Student: The target is a response regulator transcription factor from Rhizobium, possibly just one domain of it: LTTREREVLQLVASGLLNKQVAAELGLSEITVKLHRASAMRKMCAQTLAHVVRMMEAIERGTLQDHTPV

The starting antibody Fv is: VH: QVQLVQSGGGVVQPRRSLRLSCAASGFTFSSYNMHWVRQAPGKGLEWVAVILLFPSYKYYADSVKGRFTVSRDNSKNTLYLQMNSLRAEDTSVYYCARGYRDESSGIYHYNALDTWGQGTLVTVSS VL: QPVLTQPPSASGSPGQRVTISCSGSSSNTDLDDANWYQQLPGTAPKLLIYSDNKRPSGVPDRFSGSKSGTSASLAISGLQSEDEAVYYCAASGDTPSSLNVFGGGTKLTVL

Modelled complex:
């Protein structure tokens, strides 16, 4: 993931609205949505719920950040 | 049983500091956003701070920004609020609260606060 | 940042239906994810409604929420003396420094 994609994904997974993420990062909402979609594609995640579970597993030390397999 | 038990309040002089604690039990603490909300005597609720799942992300209401610091220790299941440069207008009951998590989707989008501590009174008085 | 306006008080008799309004003042947005809290005297608030109209487990279905545009409503049917409390609406603000914005509260008196 790019630095921007990781930042967007971490904030969205924590429950921030796209408009709140955009305000935090100095981006447009459209750009936030694009980074979110790109990050989800790179993580092979089809839903935000899947992203949240993957990020929780990484935080607990159960999984490493994946390189794409 | 989901529970938040608070401690650390009291009477303190202006420009001094105080740390509040909020001990969590009955849920996976590290999987939840944690908030502080305050209520001045006889007044309404005011959101104060949040610490997200990724603890480097912390956000504050403008009224406390630069003076208050939220933190968490996931190994102790404890949330903290460090309050520096206290002012008379900070006199309030302080609540810790857990952010709602939709278990079916795993999403935290709602900003709802589903479990609250019992509250801790902080009085800033000369 | 939205300002949430509630009537300062409301009243009803046992068995009646009462509605408490919550109006946002932001010119640019509808309310996002309206929530409602009940605060009984001397206690911490309790979540009654989240995501505009959903009830947490343990909240009776006589409490209901709705949202239309910049306004949200809490309805309490079958009013009971135990419902005498202060009710707060809340919504998401425009930035992370205003994740929760609370209304001023409505004191419900059961006559």
């Amino acid at each position: 993931l790019t630095t921007r994609e990781r930042e967007v994904l971490q904030l969205v997974a924590s429950g921030l609205l796209n408009k709140q993420v955009a305000a935090e990062l100095g981006l447009s909402e459209i750009t936030v949505k694009l980074h979110r979609a790109s990050a989800m594609r790179k993580m092979c995640a089809q839903t935000l719920a899947h992203v949240v579970r993957m990020m929780e597993a990484i935080e607990r030390g159960t999984l490493q950040d994946h390189t794409p397999v | 049983q989901v529970q938040l038990v608070q401690s650390g309040g009291g009477v303190v002089q202006p420009r001094r500091s105080l740390r509040l604690s909020c001990a969590a039990s009955g849920f996976t603490f590290s999987s939840y956003n944690m908030h502080w909300v305050r209520q001045a005597p006889g007044k309404g609720l005011e959101w104060v701070a949040v610490i997200l799942l990724f603890p480097s992300y912390k956000y504050y209401a403008d009224s406390v920004k630069g003076r208050f610091t939220v933190s968490r220790d996931n190994s102790k299941n404890t949330l903290y609020l460090q309050m520096n440069s206290l002012r008379a207008e900070d006199t309030s009951v302080y609540y810790c609260a857990r952010g709602y998590r939709d278990e079916s989707s795993g999403i935290y989008h709602y900003n709802a606060l589903d479990t609250w501590g019992q509250g801790t009174l902080v009085t800033v008085s000369s | 940042q939205p300002v949430l306006t509630q009537p300062p008080s409301a009243s009803g008799s046992p068995g009646q239906r009462v509605t408490i309004s919550c109006s946002g003042s932001s010119s640019n947005t509808d309310l996002d994810d309206a929530n409602w809290y009940q605060q009984l005297p001397g206690t911490a608030p309790k979540l009654l409604i989240y995501s505009d109209n959903k009830r947490p487990s343990g909240v009776p279905d006589r409490f209901s929420g709705s949202k239309s545009g910049t306004s949200a409503s809490l309805a309490i049917s079958g009013l009971q003396s135990e419902d005498e409390a202060v009710y707060y609406c809340a919504a998401s603000g425009d930035t992370p420094s205003s994740l929760n914005v609370f209304g001023g509260g409505t004191k419900l008196t059961v006559l």

Tutor: All the structures and binding effects we discuss come from computation rather than measurement.

Student: Numbering each chain sequentially, with H: for heavy and L: for light, the first candidate combines H:Asn33Tyr and H:Tyr108Leu. What happens?

Tutor: H:Asn33 in CDR-H1 hydrogen bonds to the backbone of target Ser14, and H:Tyr108 in CDR-H3 to target Glu56. Predicted binding is greatly reduced, and the complex cannot be placed reliably. Leucine cannot hydrogen bond through its side chain, and tyrosine may be too large for the asparagine's place, but either mutation could be responsible.

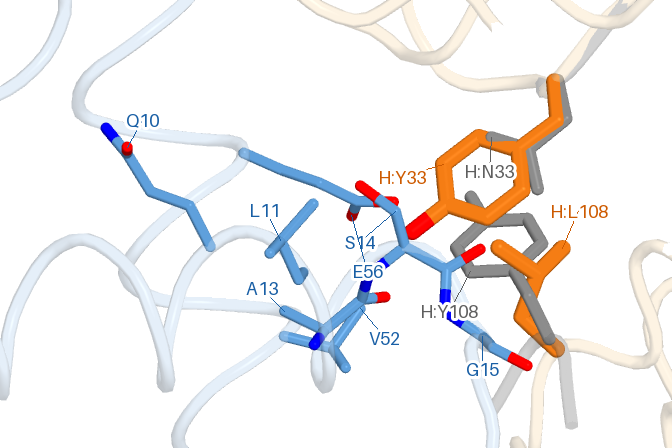
H:Asn33Tyr and H:Tyr108Leu are laid onto the earlier pose near target Ser14 and Glu56, with old side chains gray, new ones orange and target residues blue. Throughout, dashed lines are the polar contacts of just the one model drawn; the text follows the consensus of the predictions, so the two can differ.

Student: What about H:Asn33Leu with H:Tyr59Asn?

Tutor: Besides that bond to target Ser14, this involves H:Tyr59 in CDR-H2, which rests against target Leu11 and Glu24. The pair is computed to be unfavorable, with an uncertain binding arrangement. Losing an amide at one site and a broad ring at the other could both matter.

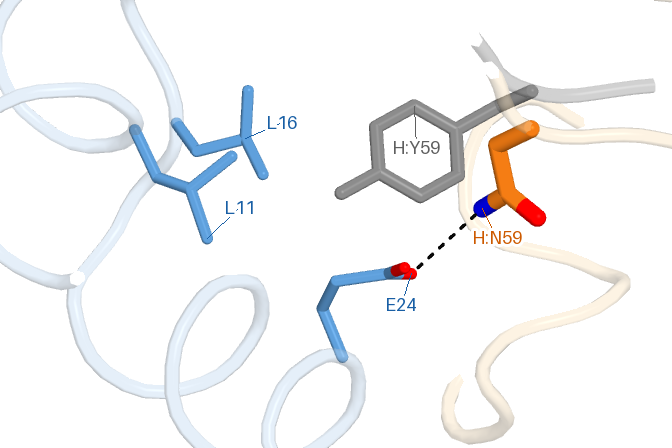
H:Tyr59Asn is shown with target Leu11, Leu16 and Glu24.

Student: And H:Asn33Leu with L:Gly93Tyr?

Tutor: Here the Ser14 contact changes along with L:Gly93 in CDR-L3, whose backbone hydrogen bonds to target Gln20. This is predicted to be severely damaging, and no dependable complex emerges. Glycine may allow a backbone shape that tyrosine resists. Every candidate replacing H:Asn33 has fared poorly, though always with another mutation present.

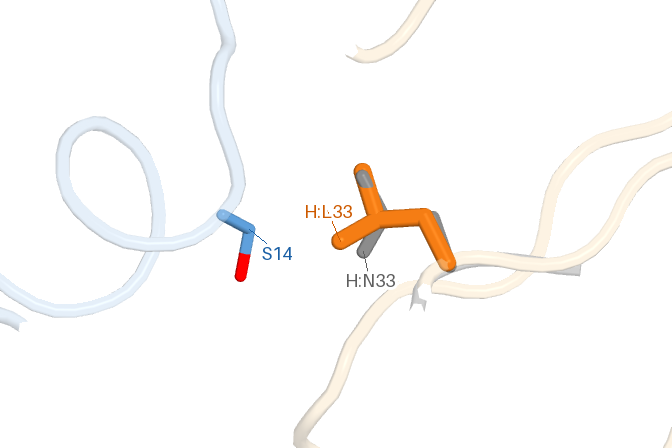
H:Asn33Leu is laid onto the earlier pose beside target Ser14.

Student: How do H:Leu52Gln and H:Tyr59Lys fare together?

Tutor: In CDR-H2, H:Leu52 lies against target Ser14 and Leu16, while H:Tyr59 covers target Leu11 and Glu24. Predicted binding is reduced, and the new contacts are unclear. Lysine might seem a good partner for Glu24, but both mutations put polar groups beside target leucines, probably sacrificing hydrophobic packing.

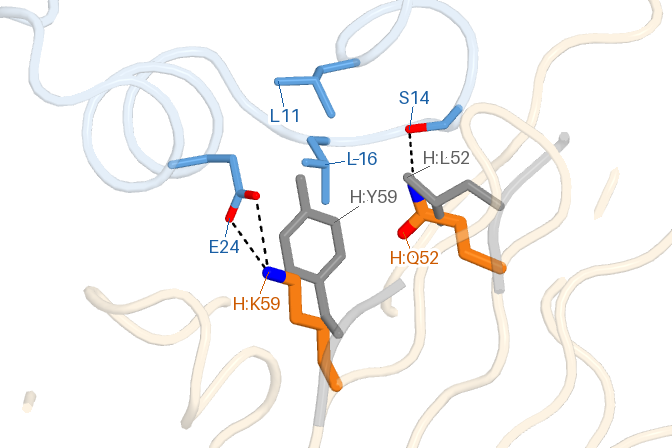
H:Leu52Gln and H:Tyr59Lys appear with target Leu11, Ser14, Leu16 and Glu24.

Student: What does H:Thr28Tyr do?

Tutor: H:Thr28 in CDR-H1 has no consistent contact with the target. Predicted binding is essentially unchanged. The tyrosine finds no lasting partner either, so its extra surface apparently goes unused. The starting design remains the current lead.

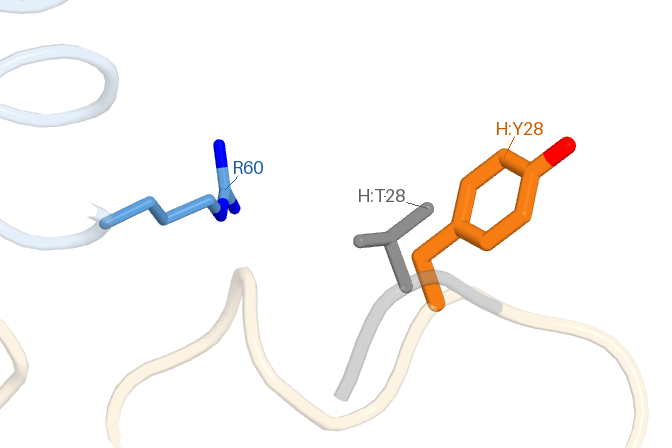
H:Thr28Tyr is shown with target Arg60.

Student: And H:Pro55Lys?

Tutor: This CDR-H2 proline also lacks a stable target contact. The mutation is predicted to be tolerated, without a gain, and is not kept. Lysine reaches target Gln10, and neighboring H:Phe54 picks up target Ala13 and Ser14. Those added contacts do not explain the neutral result.

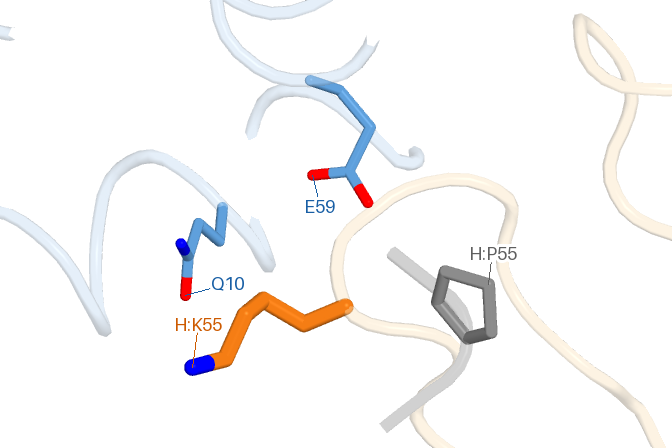
H:Pro55Lys is drawn with target Gln10 and Glu59.

Student: What happens with H:Leu53Phe plus H:Tyr108Phe?

Tutor: H:Leu53 in CDR-H2 only grazes target Ala13 and Ser14, and H:Tyr108 has its hydrogen bond to target Glu56. Predicted binding is improved, making this the current lead. H:Phe53 settles against target Ser14 and Glu56, H:Phe108 meets Ser14 and Val52, and H:Ser31 now hydrogen bonds to Glu56. The rings probably cover this patch more fully while serine supplies the polar partner, though neither mutation can be credited alone.

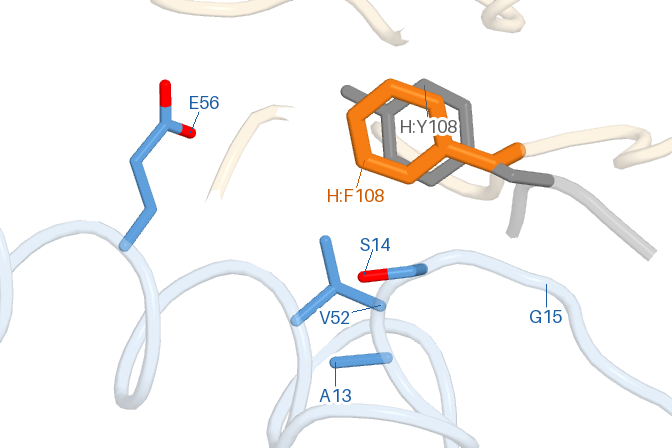
H:Tyr108Phe appears with target Ser14, Val52 and Glu56.

Student: On that background, what about H:Phe54Asn with L:Gly93Ser?

Tutor: H:Phe54 spans target Gln10, Met55 and Glu59, and L:Gly93 makes its backbone bond to target Gln20. The combination is computed to be highly unfavorable, leaving the docking uncertain. Asparagine offers little of the ring's nonpolar surface, and even serine might disturb a turn built on glycine. Their effects cannot be separated.

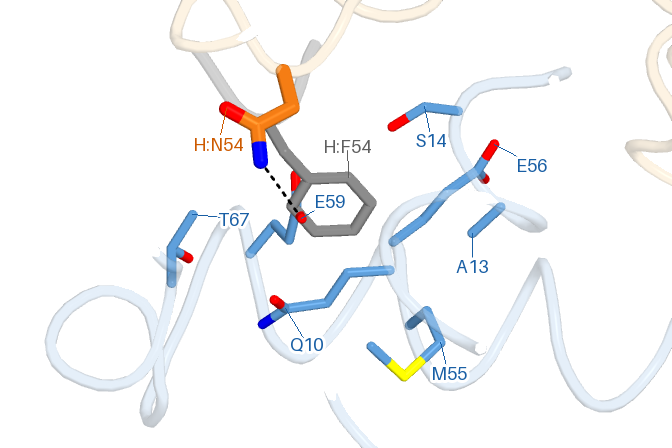
H:Phe54Asn is shown with target Gln10, Met55 and Glu59.

Student: How about H:Tyr110Gln and L:Pro96Ile?

Tutor: H:Tyr110 in CDR-H3 lies over target Gly15, Leu16 and Gln20, while L:Pro96 in CDR-L3 touches target Leu16, Gln20 and Glu24. Predicted binding stays about level, so neither is retained. Glutamine keeps the Gly15 contact and hydrogen bonds to Gln20, and isoleucine preserves proline's partners. The tyrosine ring seems dispensable, unless opposing effects cancel.

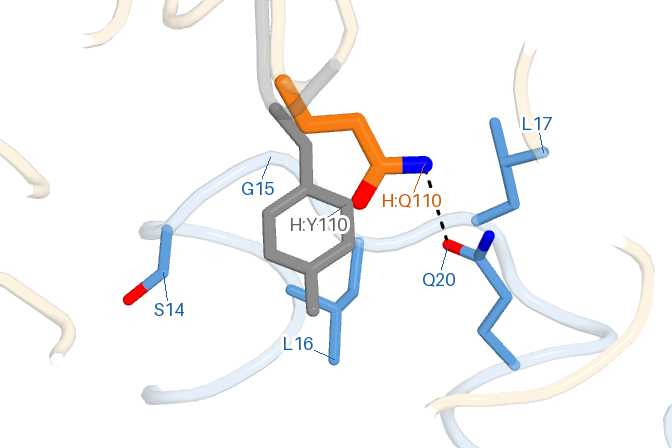
H:Tyr110Gln is drawn with target Gly15, Leu16 and Gln20.

Student: What does H:Arg101His do?

Tutor: H:Arg101 in CDR-H3 forms a salt bridge with target Glu56. The mutation is predicted to be damaging. Histidine, shorter and mostly uncharged, scarcely reaches Glu56. H:His109 gains contact with target Ser14, but H:Phe108 leaves it, H:Ile107 leaves target Leu48, and H:Ser31 loses its bond to Glu56. The salt bridge probably helps position the surrounding loop too.

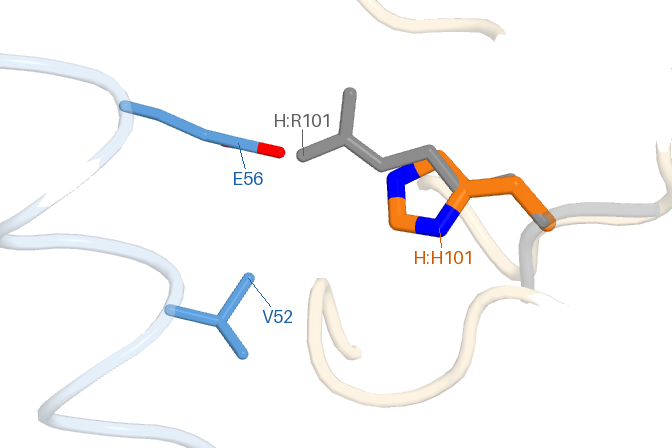
H:Arg101His appears with target Val52 and Glu56.

Student: And H:Tyr110Gly?

Tutor: That removes the ring lying over target Gly15, Leu16 and Gln20. It is computed to be favorable and joins the current lead. Glycine merely brushes Gly15, so contacts do not explain the gain. Perhaps it relieves crowding or lets the loop bend in a way that neither tyrosine nor glutamine readily allows.

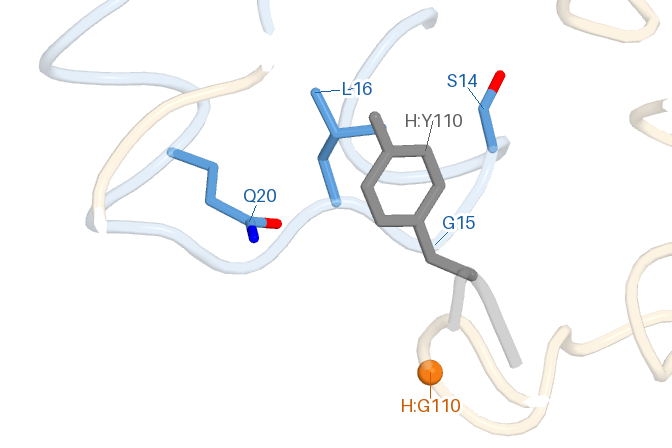
H:Tyr110Gly is shown with target Gly15, Leu16 and Gln20.

Student: What about adding a hydroxyl with H:Phe53Tyr?

Tutor: In the current lead, H:Phe53 sits against target Ala13, Ser14 and Glu56. Predicted binding is sharply reduced. Tyrosine hydrogen bonds to Glu56 but leaves Ala13, and H:Ser31 loses its own Glu56 bond. H:Phe54 loses its packing on target Gln10, and H:Tyr57 its hydrogen bond there. New contacts, including one from the H:Phe54 backbone to Ser14, evidently do not compensate. Accommodating the hydroxyl probably shifts CDR-H2.

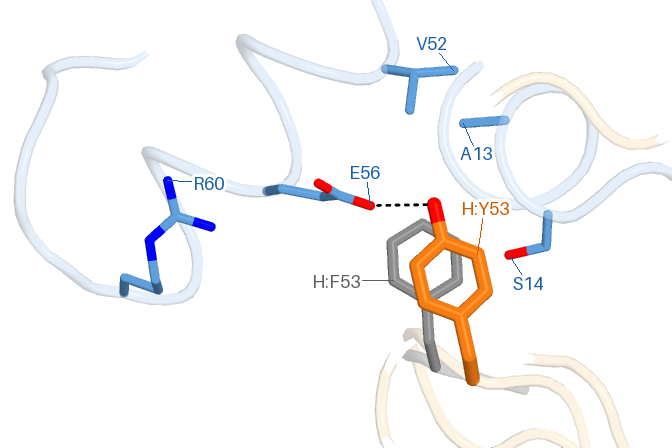
H:Phe53Tyr is drawn with target Ala13, Ser14 and Glu56.

Student: How does H:Asn111Gln fare?

Tutor: H:Asn111 in CDR-H3 makes only glancing contact with target Gly15 and Gln20. The mutation is predicted to be advantageous and is carried forward. Glutamine hydrogen bonds to the backbone of target Ser14 and Gly15. Its extra methylene likely brings the same amide group within reach.

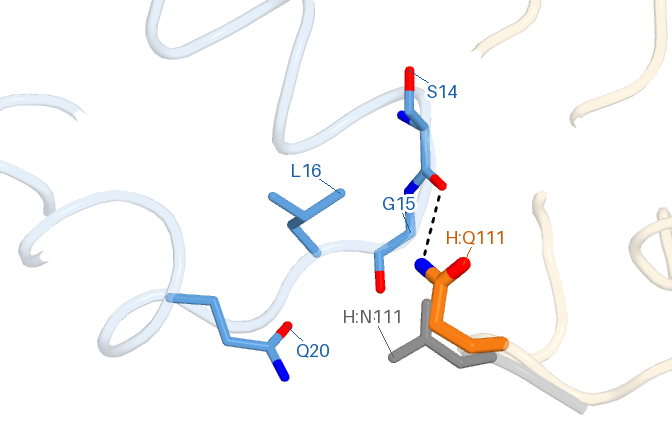
H:Asn111Gln appears with target Ser14, Gly15 and Gln20.

Student: And L:Ser92Lys?

Tutor: L:Ser92 in CDR-L3 lightly touches target Leu17 and Gln20. Predicted binding is much reduced, with no trustworthy arrangement to inspect. A long, positive side chain may crowd this spot or be repelled by target Lys19, which pairs with L:Asp32 and L:Asp94.

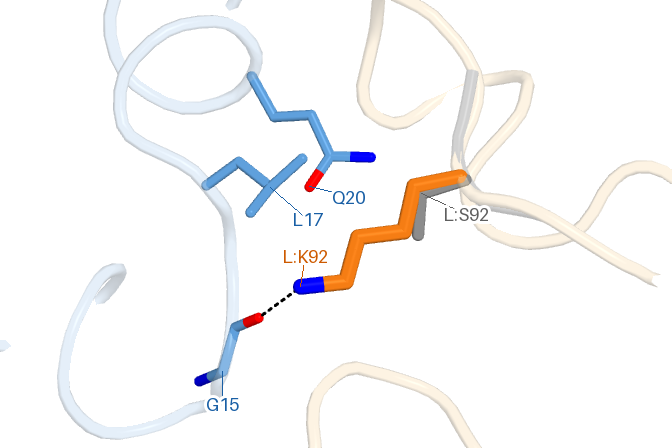
L:Ser92Lys is shown with target Gly15, Leu17 and Gln20.

Student: What about H:Phe54Leu with L:Ser98Asp?

Tutor: H:Phe54 covers target Gln10, Met55 and Glu59, whereas L:Ser98 in CDR-L3 has no persistent target contact. The pair is computed to be strongly unfavorable. Leucine lies instead against target Glu56, Glu59 and Arg60. H:Pro55 gains target Gln10, but packing is lost between H:Phe53 and Ala13, H:Tyr57 and Gln10, and H:Tyr59 and Leu11. The aspartate remains out of contact, so I suspect the missing ring, although an indirect light-chain effect is possible.

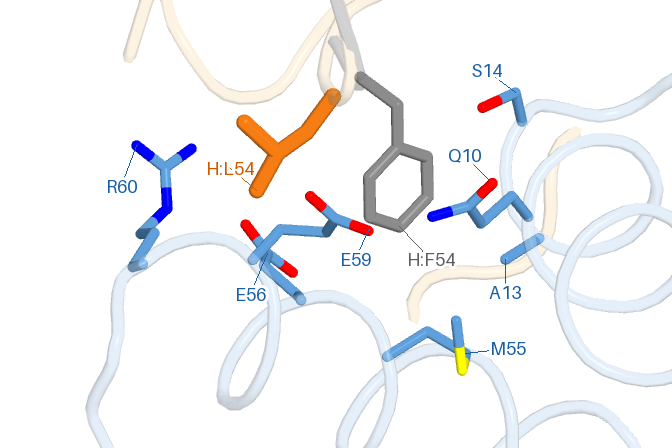
H:Phe54Leu is drawn with target Gln10, Met55, Glu56, Glu59 and Arg60.

Student: Which design comes out best overall?

Tutor: The one carrying H:Leu53Phe, H:Tyr108Phe, H:Tyr110Gly and H:Asn111Gln. Its predicted binding is greatly improved over the start, and its interface is modelled with confidence. Its sequence is: VH: QVQLVQSGGGVVQPRRSLRLSCAASGFTFSSYNMHWVRQAPGKGLEWVAVILFFPSYKYYADSVKGRFTVSRDNSKNTLYLQMNSLRAEDTSVYYCARGYRDESSGIFHGQALDTWGQGTLVTVSS VL: QPVLTQPPSASGSPGQRVTISCSGSSSNTDLDDANWYQQLPGTAPKLLIYSDNKRPSGVPDRFSGSKSGTSASLAISGLQSEDEAVYYCAASGDTPSSLNVFGGGTKLTVL

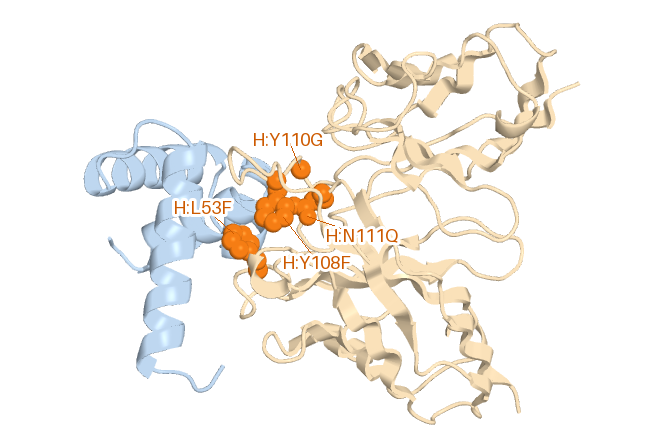
The whole final complex shows the target in pale blue, the binder in pale orange and the side chains that differ from the start as orange spheres.

Student: So what does this target want from a binder?

Tutor: The predictions favor nonpolar packing around target Ser14, with hydrogen bonds to the nearby backbone. H:Leu52, H:Phe53 and H:Phe108 supply the packing, and the amides of H:Asn33 and H:Gln111 supply the bonds, with glycine preferred at H:110. They also favor keeping aromatic rings along the target's helices: H:Phe54 at Gln10 and Met55, H:Tyr57 at Gln10 and Leu11, and H:Tyr59 at Leu11 and Glu24.

Target Glu56 suits a long, positive partner, H:Arg101, supported by H:Ser31. Target Lys19 is met by the acidic L:Asp32 and L:Asp94, which were never varied, and Gln20 by the backbone of L:Gly93.

The predictions argue against a hydroxyl on the H:53 ring, histidine at H:101 and lysine at L:92. They also discourage replacing H:Asn33, H:Leu52, H:Phe54, H:Tyr59 or L:Gly93, though that evidence comes only from paired mutations. Above all, they favor new contacts that leave the neighboring ones intact.